# Fitting a minibinder to a Myxococcota cytoplasmic protein

The surface covered by this 86-residue minibinder consists mostly of loops, bordered by helical residues, and mixes hydrophobic side chains with acidic ones. It belongs to a cytoplasmic protein from Myxococcota, of which the sequence here may be one domain.

Target: MNASPAPPTPKLTGTDLLLDAHKHASKNRTEVEGSGRCACFFCFRSFPPTQIKSWIDADQTALCPLCGVDAVLGSNSSHRLDEGFLRKLNQHAFGARAKK

Starting binder: SKEIARKYEEIMAIGPKDVDEFGRKLAELFKLYGDEELDREAKIIADPNVSLEELDKIEKNADEKGYFMIVSFVKIHKKYIKLRNQ

Computed backbone of the complex, before any changes:
């Protein structure tokens, strides 16, 4: 008989959700390699983790195999990988403020 | 902003094929932030003889300010320089 399921974790919403997802793009090798699917929130394409060819941060942060940016999110992060969410994450991470 | 987003795409299109051009385009991105420190650092990163030590400092400064895309591109630039030197 399996153990009782763990209590649900608090649900992140809004900006806190995007902040959490962005943290999973750095030093994420173990999580990414354990994921069945990865996506890039710079170019919005998805791929299996076995396509990742290059790493930074002492080989602990994935670079997207398609665009080269360190914007890889694995399915084991528990974040959505659909384009709508990825586009919001893109704006959070890369929507730099230019002074007018 | 659209100008910054287009600059990101231009930079990544260069890739590792021309590391000096990557650095020059990254300097253009720096100037779009309206940050005096990035304006000074743009001259440093555009120099084809920029050292990894200088890039480490630029990366740290950007990280402290929360300029996430600057941090990402500086890390990528350092990797491309290391690959060229092999």
């Amino acid at each position: 008989m399996n153990a009782s399921p763990a209590p649900p974790t608090p649900k992140l919403t809004g900006t806190d959700l995007l902040l959490d997802a962005h943290k999973h793009a750095s030093k994420n090798r173990t999580e990414v390699e354990g994921s069945g699917r990865c996506a890039c929130f710079f170019c919005f394409r998805s791929f299996p983790p076995t396509q990742i060819k290059s790493w930074i941060d002492a080989d602990q942060t994935a670079l997207c195999p398609l665009c080269g940016v360190d914007a890889v999110l694995g399915s084991n992060s528990s974040h959505r990988l659909d384009e709508g969410f990825l586009r919001k994450l893109n704006q959070h991470a890369f929507g730099a403020r230019a002074k007018k | 902003s659209k100008e910054i987003a287009r600059k990101y795409e231009e930079i990544m299109a260069i890739g590792p094929k021309d590391v000096d051009e990557f650095g020059r385009k990254l300097a253009e991105l720096f100037k779009l932030y309206g940050d005096e420190e990035l304006d000074r650092e743009a001259k440093i990163i555009a120099d084809p003889n920029v050292s990894l030590e200088e890039l480490d400092k630029i990366e740290k400064n950007a990280d402290e300010k929360g300029y996430f895309m600057i941090v990402s591109f500086v890390k990528i630039h350092k990797k491309y320089i290391k690959l060229r030197n092999q």

All structures and binding outcomes below come from computation, not experiment. Each round alters the baseline, the best design so far, and only improvements are carried forward. Residues are the binder's unless marked as the target's.

## Round 1: M69G

What does M69G do to predicted binding? It impairs it severely. M69, in helix 5, rests against target F42 and F94. Glycine removes that side chain, and the binder can no longer be placed reliably. In this design, those hydrophobic contacts may be hard to spare.

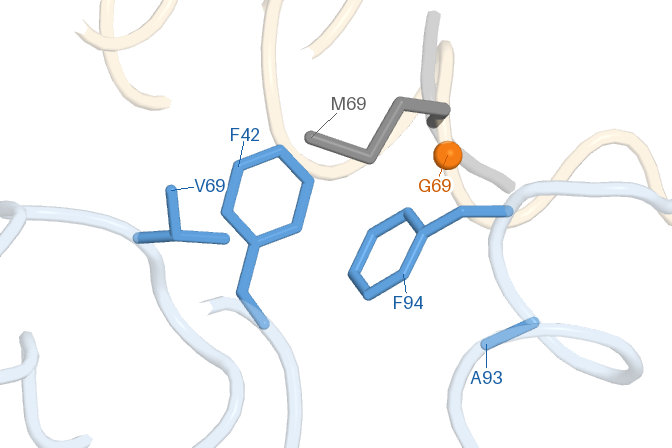
M69G, with the old residue gray, the new one orange, and target F42, V69, A93 and F94 blue. The close-ups each come from a single predicted structure, whose polar contacts are dashed; a bond that most other predictions lack is treated as absent in the text.

## Round 2: F68Q

Does F68Q improve or worsen modelled binding? It worsens it greatly. F68, also in helix 5, lies against target H22. With polar glutamine the binder's position becomes uncertain, suggesting that this baseline depends on the aromatic contact.

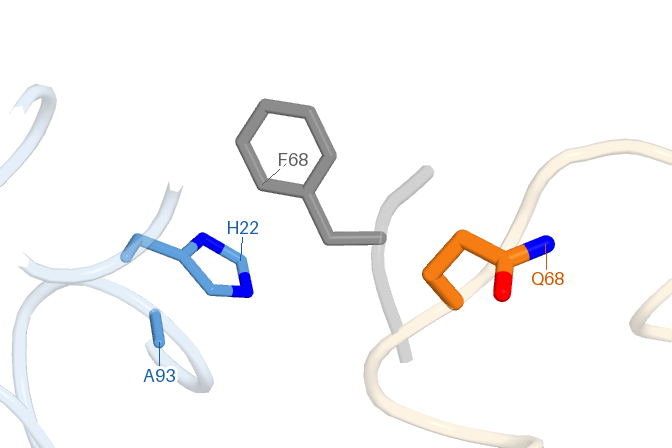
F68Q beside target H22 and A93.

## Round 3: I76F

Does I76F weaken or strengthen the predicted association? It weakens it sharply. I76, in helix 5, only grazes target L63, G68, V69 and D70. Phenylalanine may be too bulky here, though there is no dependable structure to confirm it.

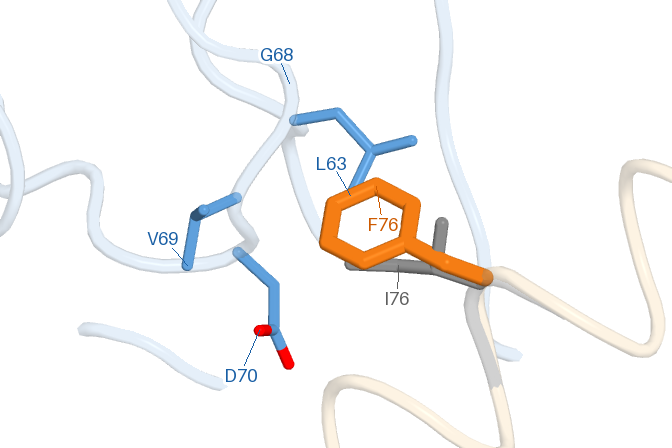
I76F overlaid on the baseline pose, near target L63, G68, V69 and D70.

## Round 4: I4Y and K79L

What do I4Y and K79L do to computed binding? They impair it badly. I4, in helix 1, touches target A96, while K79, in helix 5, meets target I56 and hydrogen-bonds to the backbone of target W55. Leucine cannot make that bond, but the variant's placement is unclear and neither substitution can be blamed alone.

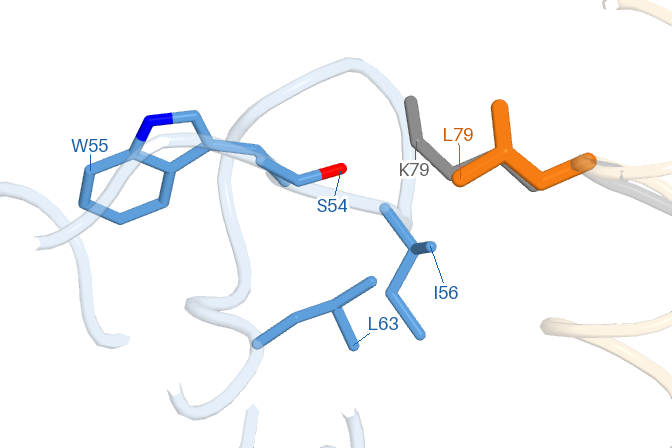
K79L overlaid on the baseline pose, near target S54, W55, I56 and L63.

## Round 5: F68R

Is predicted binding better or worse with F68R? Much worse, with no clear docking position. A flexible, charged side chain seems a poor replacement for the ring against target H22 in this baseline.

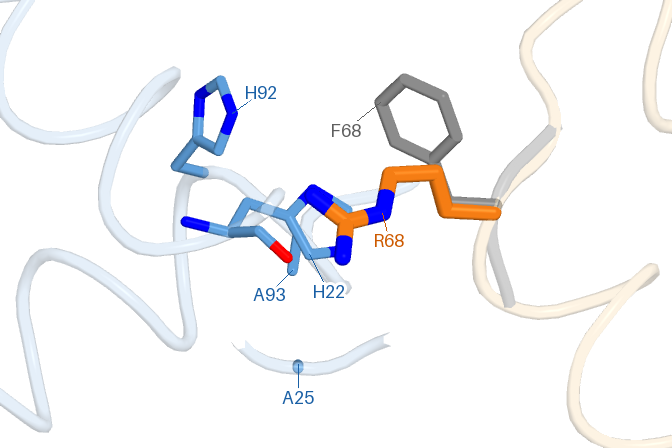
F68R overlaid on the baseline pose, near target H22, A25, H92 and A93.

## Round 6: M12I and I76S

Do M12I and I76S weaken or strengthen the modelled association? They weaken it greatly, leaving the arrangement in doubt. M12, in helix 1, lies over target G68 and V69. Branched isoleucine may fit that loop poorly, or serine may leave too little hydrophobic surface at position 76.

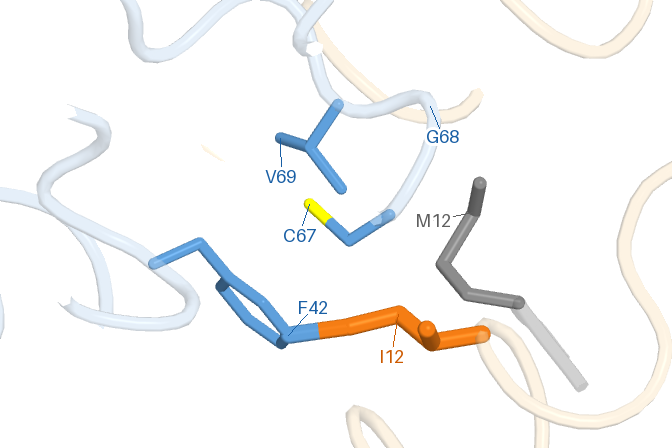
M12I beside target F42, C67, G68 and V69.

## Round 7: S72E and I76L

How do S72E and I76L affect predicted binding? They impair it severely. S72, in helix 5, hydrogen-bonds to target D70, which glutamate could repel. With no trustworthy structure, and position 76 reshaped too, the cause stays open.

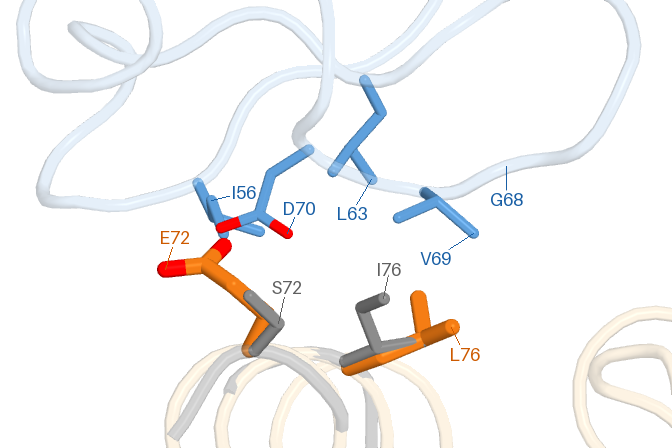
S72E and I76L overlaid on the baseline pose, near target I56, L63, G68, V69 and D70.

## Round 8: F68L

Does F68L improve or worsen computed binding? It worsens it greatly, and the binder's placement is unresolved. Leucine is nonpolar but lacks a ring, so hydrophobicity alone seems insufficient against target H22 in this baseline.

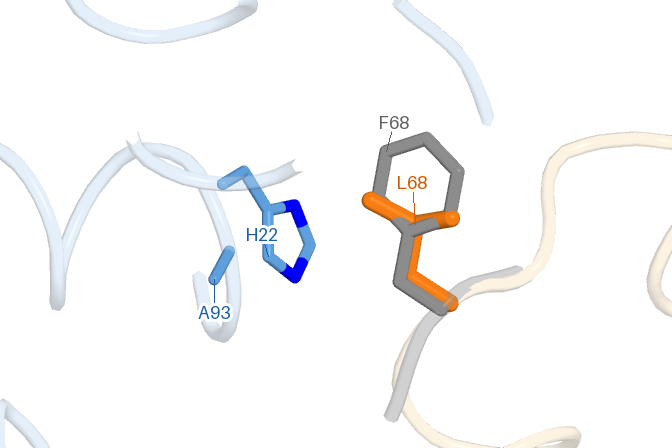
F68L beside target H22 and A93.

## Round 9: K75R

Does K75R weaken or strengthen the predicted association? It weakens it. K75, in helix 5, runs along target I56 and D57 and forms a salt bridge with the latter. Arginine keeps the charge but yields no reliable complex, so lysine's slimmer shape may matter too.

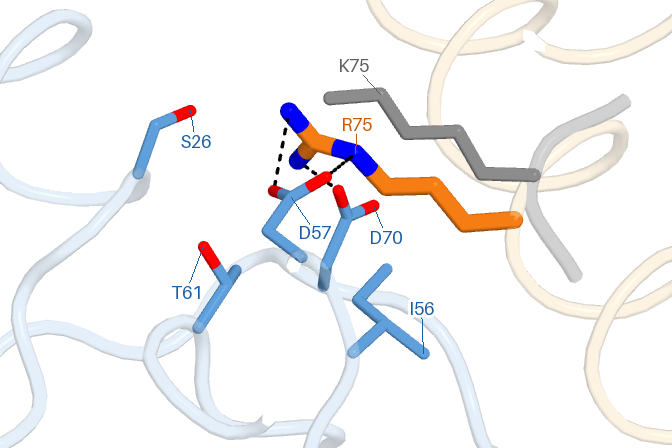
K75R among target S26, I56, D57, T61 and D70.

## Round 10: S72R

What does S72R do to modelled binding? It impairs it heavily. Arginine could in principle replace serine's hydrogen bond to target D70 with a salt bridge, yet no convincing arrangement emerges. The site may have room only for a very small side chain.

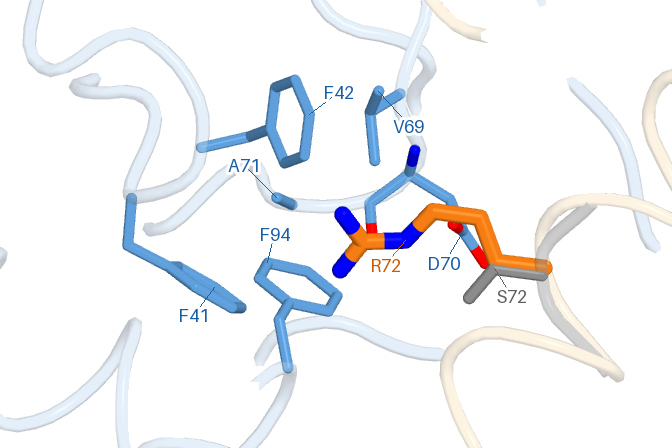
S72R overlaid on the baseline pose, near target F41, F42, V69, D70, A71 and F94.

## Round 11: K79H

Does K79H improve or worsen predicted binding? It improves it greatly and joins the baseline. Histidine gives up the hydrogen bond to the backbone of target W55 but stays against target I56, while F68 gains contact with target A93. A compact ring may suit this loop better than a flexible lysine.

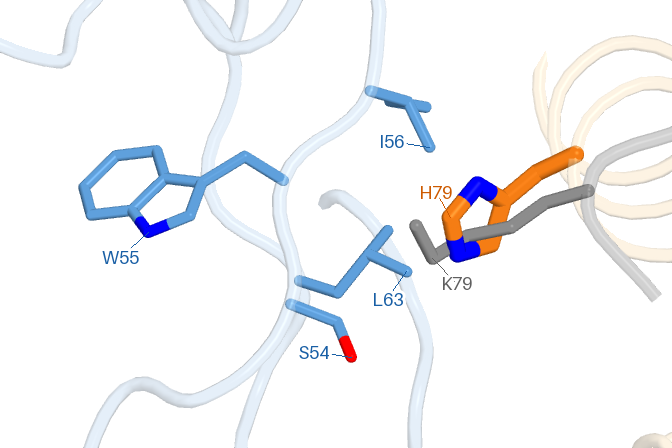
K79H beside target S54, W55, I56 and L63.

## Round 12: Y8M

Does Y8M weaken or strengthen the computed association? It strengthens it and is carried forward. In helix 1, tyrosine and methionine both meet target F42 and F94, so the contacts do not explain the gain. Flexible methionine may simply fit the rings more closely.

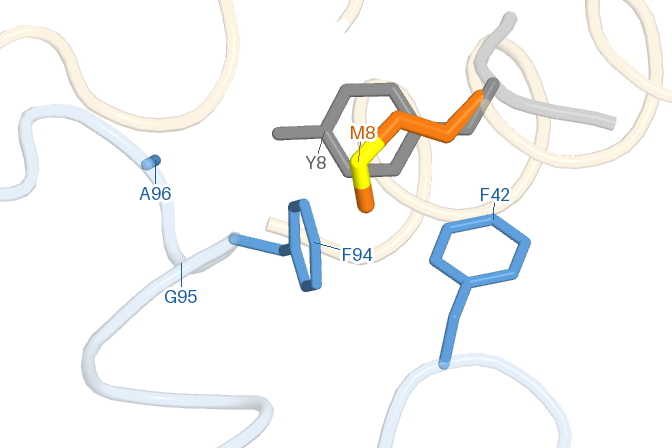
Y8M beside target F42, F94, G95 and A96.

## Round 13: E9R and M69G

What do E9R and M69G do to predicted binding? They enhance it, and both enter the baseline. E9, in helix 1, has no lasting contact, whereas arginine reaches target F42. Position 69 loses its contact with target F94 but keeps a backbone hydrogen bond to target A93, and F73 now meets target F94.

Neither substitution can take sole credit. M69G alone is very costly in round 1, so the surrounding changes probably make the methionine dispensable.

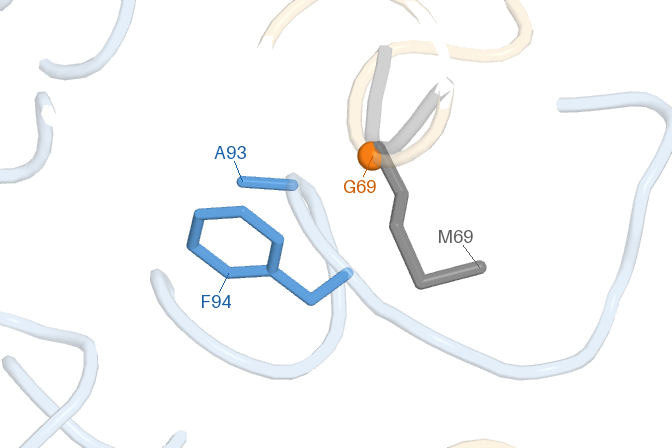
M69G beside target A93 and F94.

## Round 14: F73W

Is modelled binding better or worse with F73W? Worse. F73, in helix 5, sits against target F42 and F94. Tryptophan keeps the first but trades the second for target V69, and R9 loses touch with target F42. The larger ring probably disturbs this cluster.

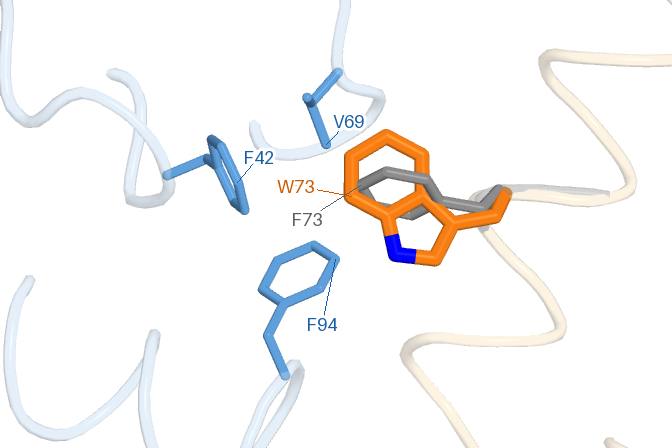
F73W beside target F42, V69 and F94.

## Round 15: S1D and M12E

Do S1D and M12E weaken or strengthen the predicted association? They weaken it sharply. At the binder's tip, aspartate settles against target A96, which serine only brushes. Position 12 keeps target F42 and V69 and swaps target G68 for C67, while R9 loses target F42. Burying a charge in this nonpolar patch is a plausible cause, though the two effects cannot be separated.

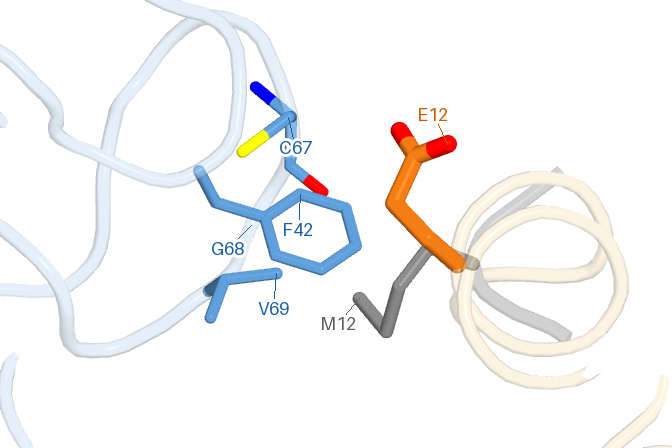
M12E beside target F42, C67, G68 and V69.

## Round 16: I4K

How does I4K affect computed binding? It leaves it about the same, so the baseline keeps I4. Lysine loses the contact with target A96 and brings a positive charge near target R97. Neither seems to cost much, suggesting a peripheral position.

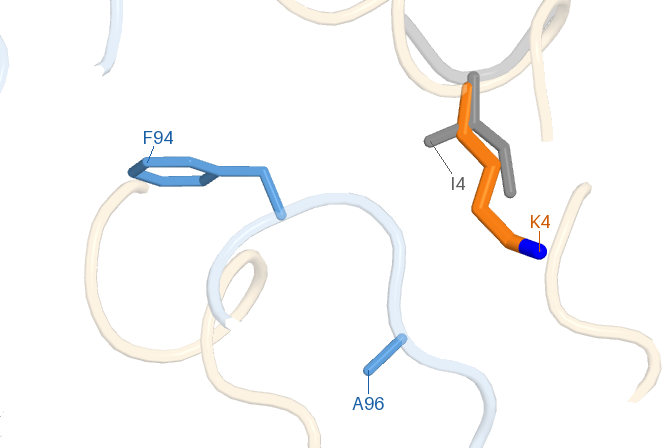
I4K beside target F94 and A96.

## Round 17: S72T and K75H

Do S72T and K75H improve or worsen predicted binding? They worsen it greatly, leaving the binder's position uncertain. Threonine adds a methyl group where serine bonds to target D70, and the shorter, mostly neutral histidine is unlikely to keep the salt bridge to target D57. Either could be responsible.

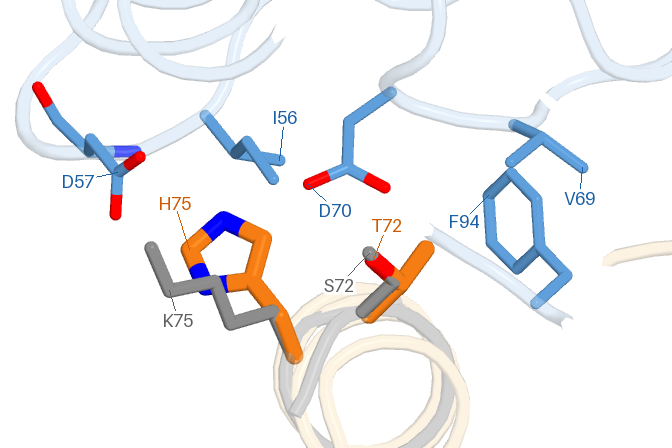
S72T and K75H overlaid on the baseline pose, near target I56, D57, V69, D70 and F94.

## Round 18: K75I

Does K75I weaken or strengthen the modelled association? It weakens it severely, and no dependable complex results. Isoleucine might still touch target I56 but cannot pair with the charge of target D57, which suggests that the salt bridge matters.

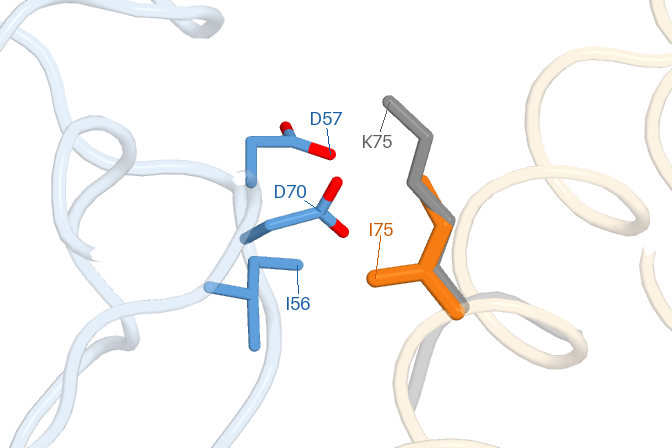
K75I overlaid on the baseline pose, near target I56, D57 and D70.

## Round 19: F68S

What does F68S do to predicted binding? It leaves it essentially unchanged, and F68 stays. The ring's contacts with target H22, H92 and A93 give way to a hydrogen bond to the backbone of target A93. That bond may compensate, or this baseline may need the ring less than the starting design does.

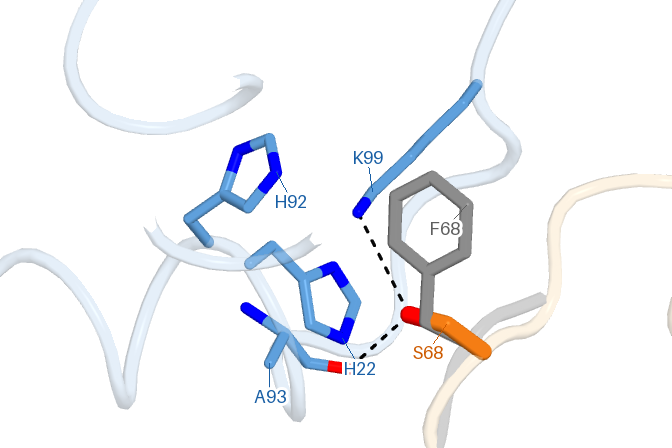
F68S beside target H22, H92, A93 and K99.

## The resulting design

The best design is that of round 13. It carries Y8M, E9R, M69G and K79H, has a confidently modelled interface, and is predicted to bind far better than the start.

Final binder: SKEIARKMREIMAIGPKDVDEFGRKLAELFKLYGDEELDREAKIIADPNVSLEELDKIEKNADEKGYFGIVSFVKIHKHYIKLRNQ

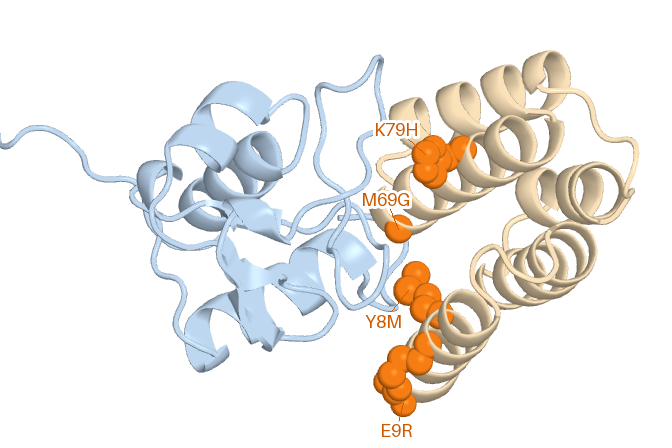
The final complex, with the target pale blue, the binder pale orange and side chains that differ from the start as orange spheres.

## What this target wants from a binder

The predictions favor hydrophobic cover for target F42, V69 and F94, supplied by methionines at 8 and 12, phenylalanine at 73 and isoleucine at 76. R9 adds to the contact with target F42 and is favored together with G69, whose backbone bonds to target A93. Along the target's loops, they favor a small serine at 72 for target D70, lysine at 75 for target D57, and histidine at 79 against target I56.

They disfavor extra bulk at 72, 73 and 76, every replacement tried for K75, and probably a negative charge at 12. Position 4 tolerates lysine. Positions 68 and 69 appear to depend on their surroundings, so a result there is worth retesting whenever the rest of the interface changes.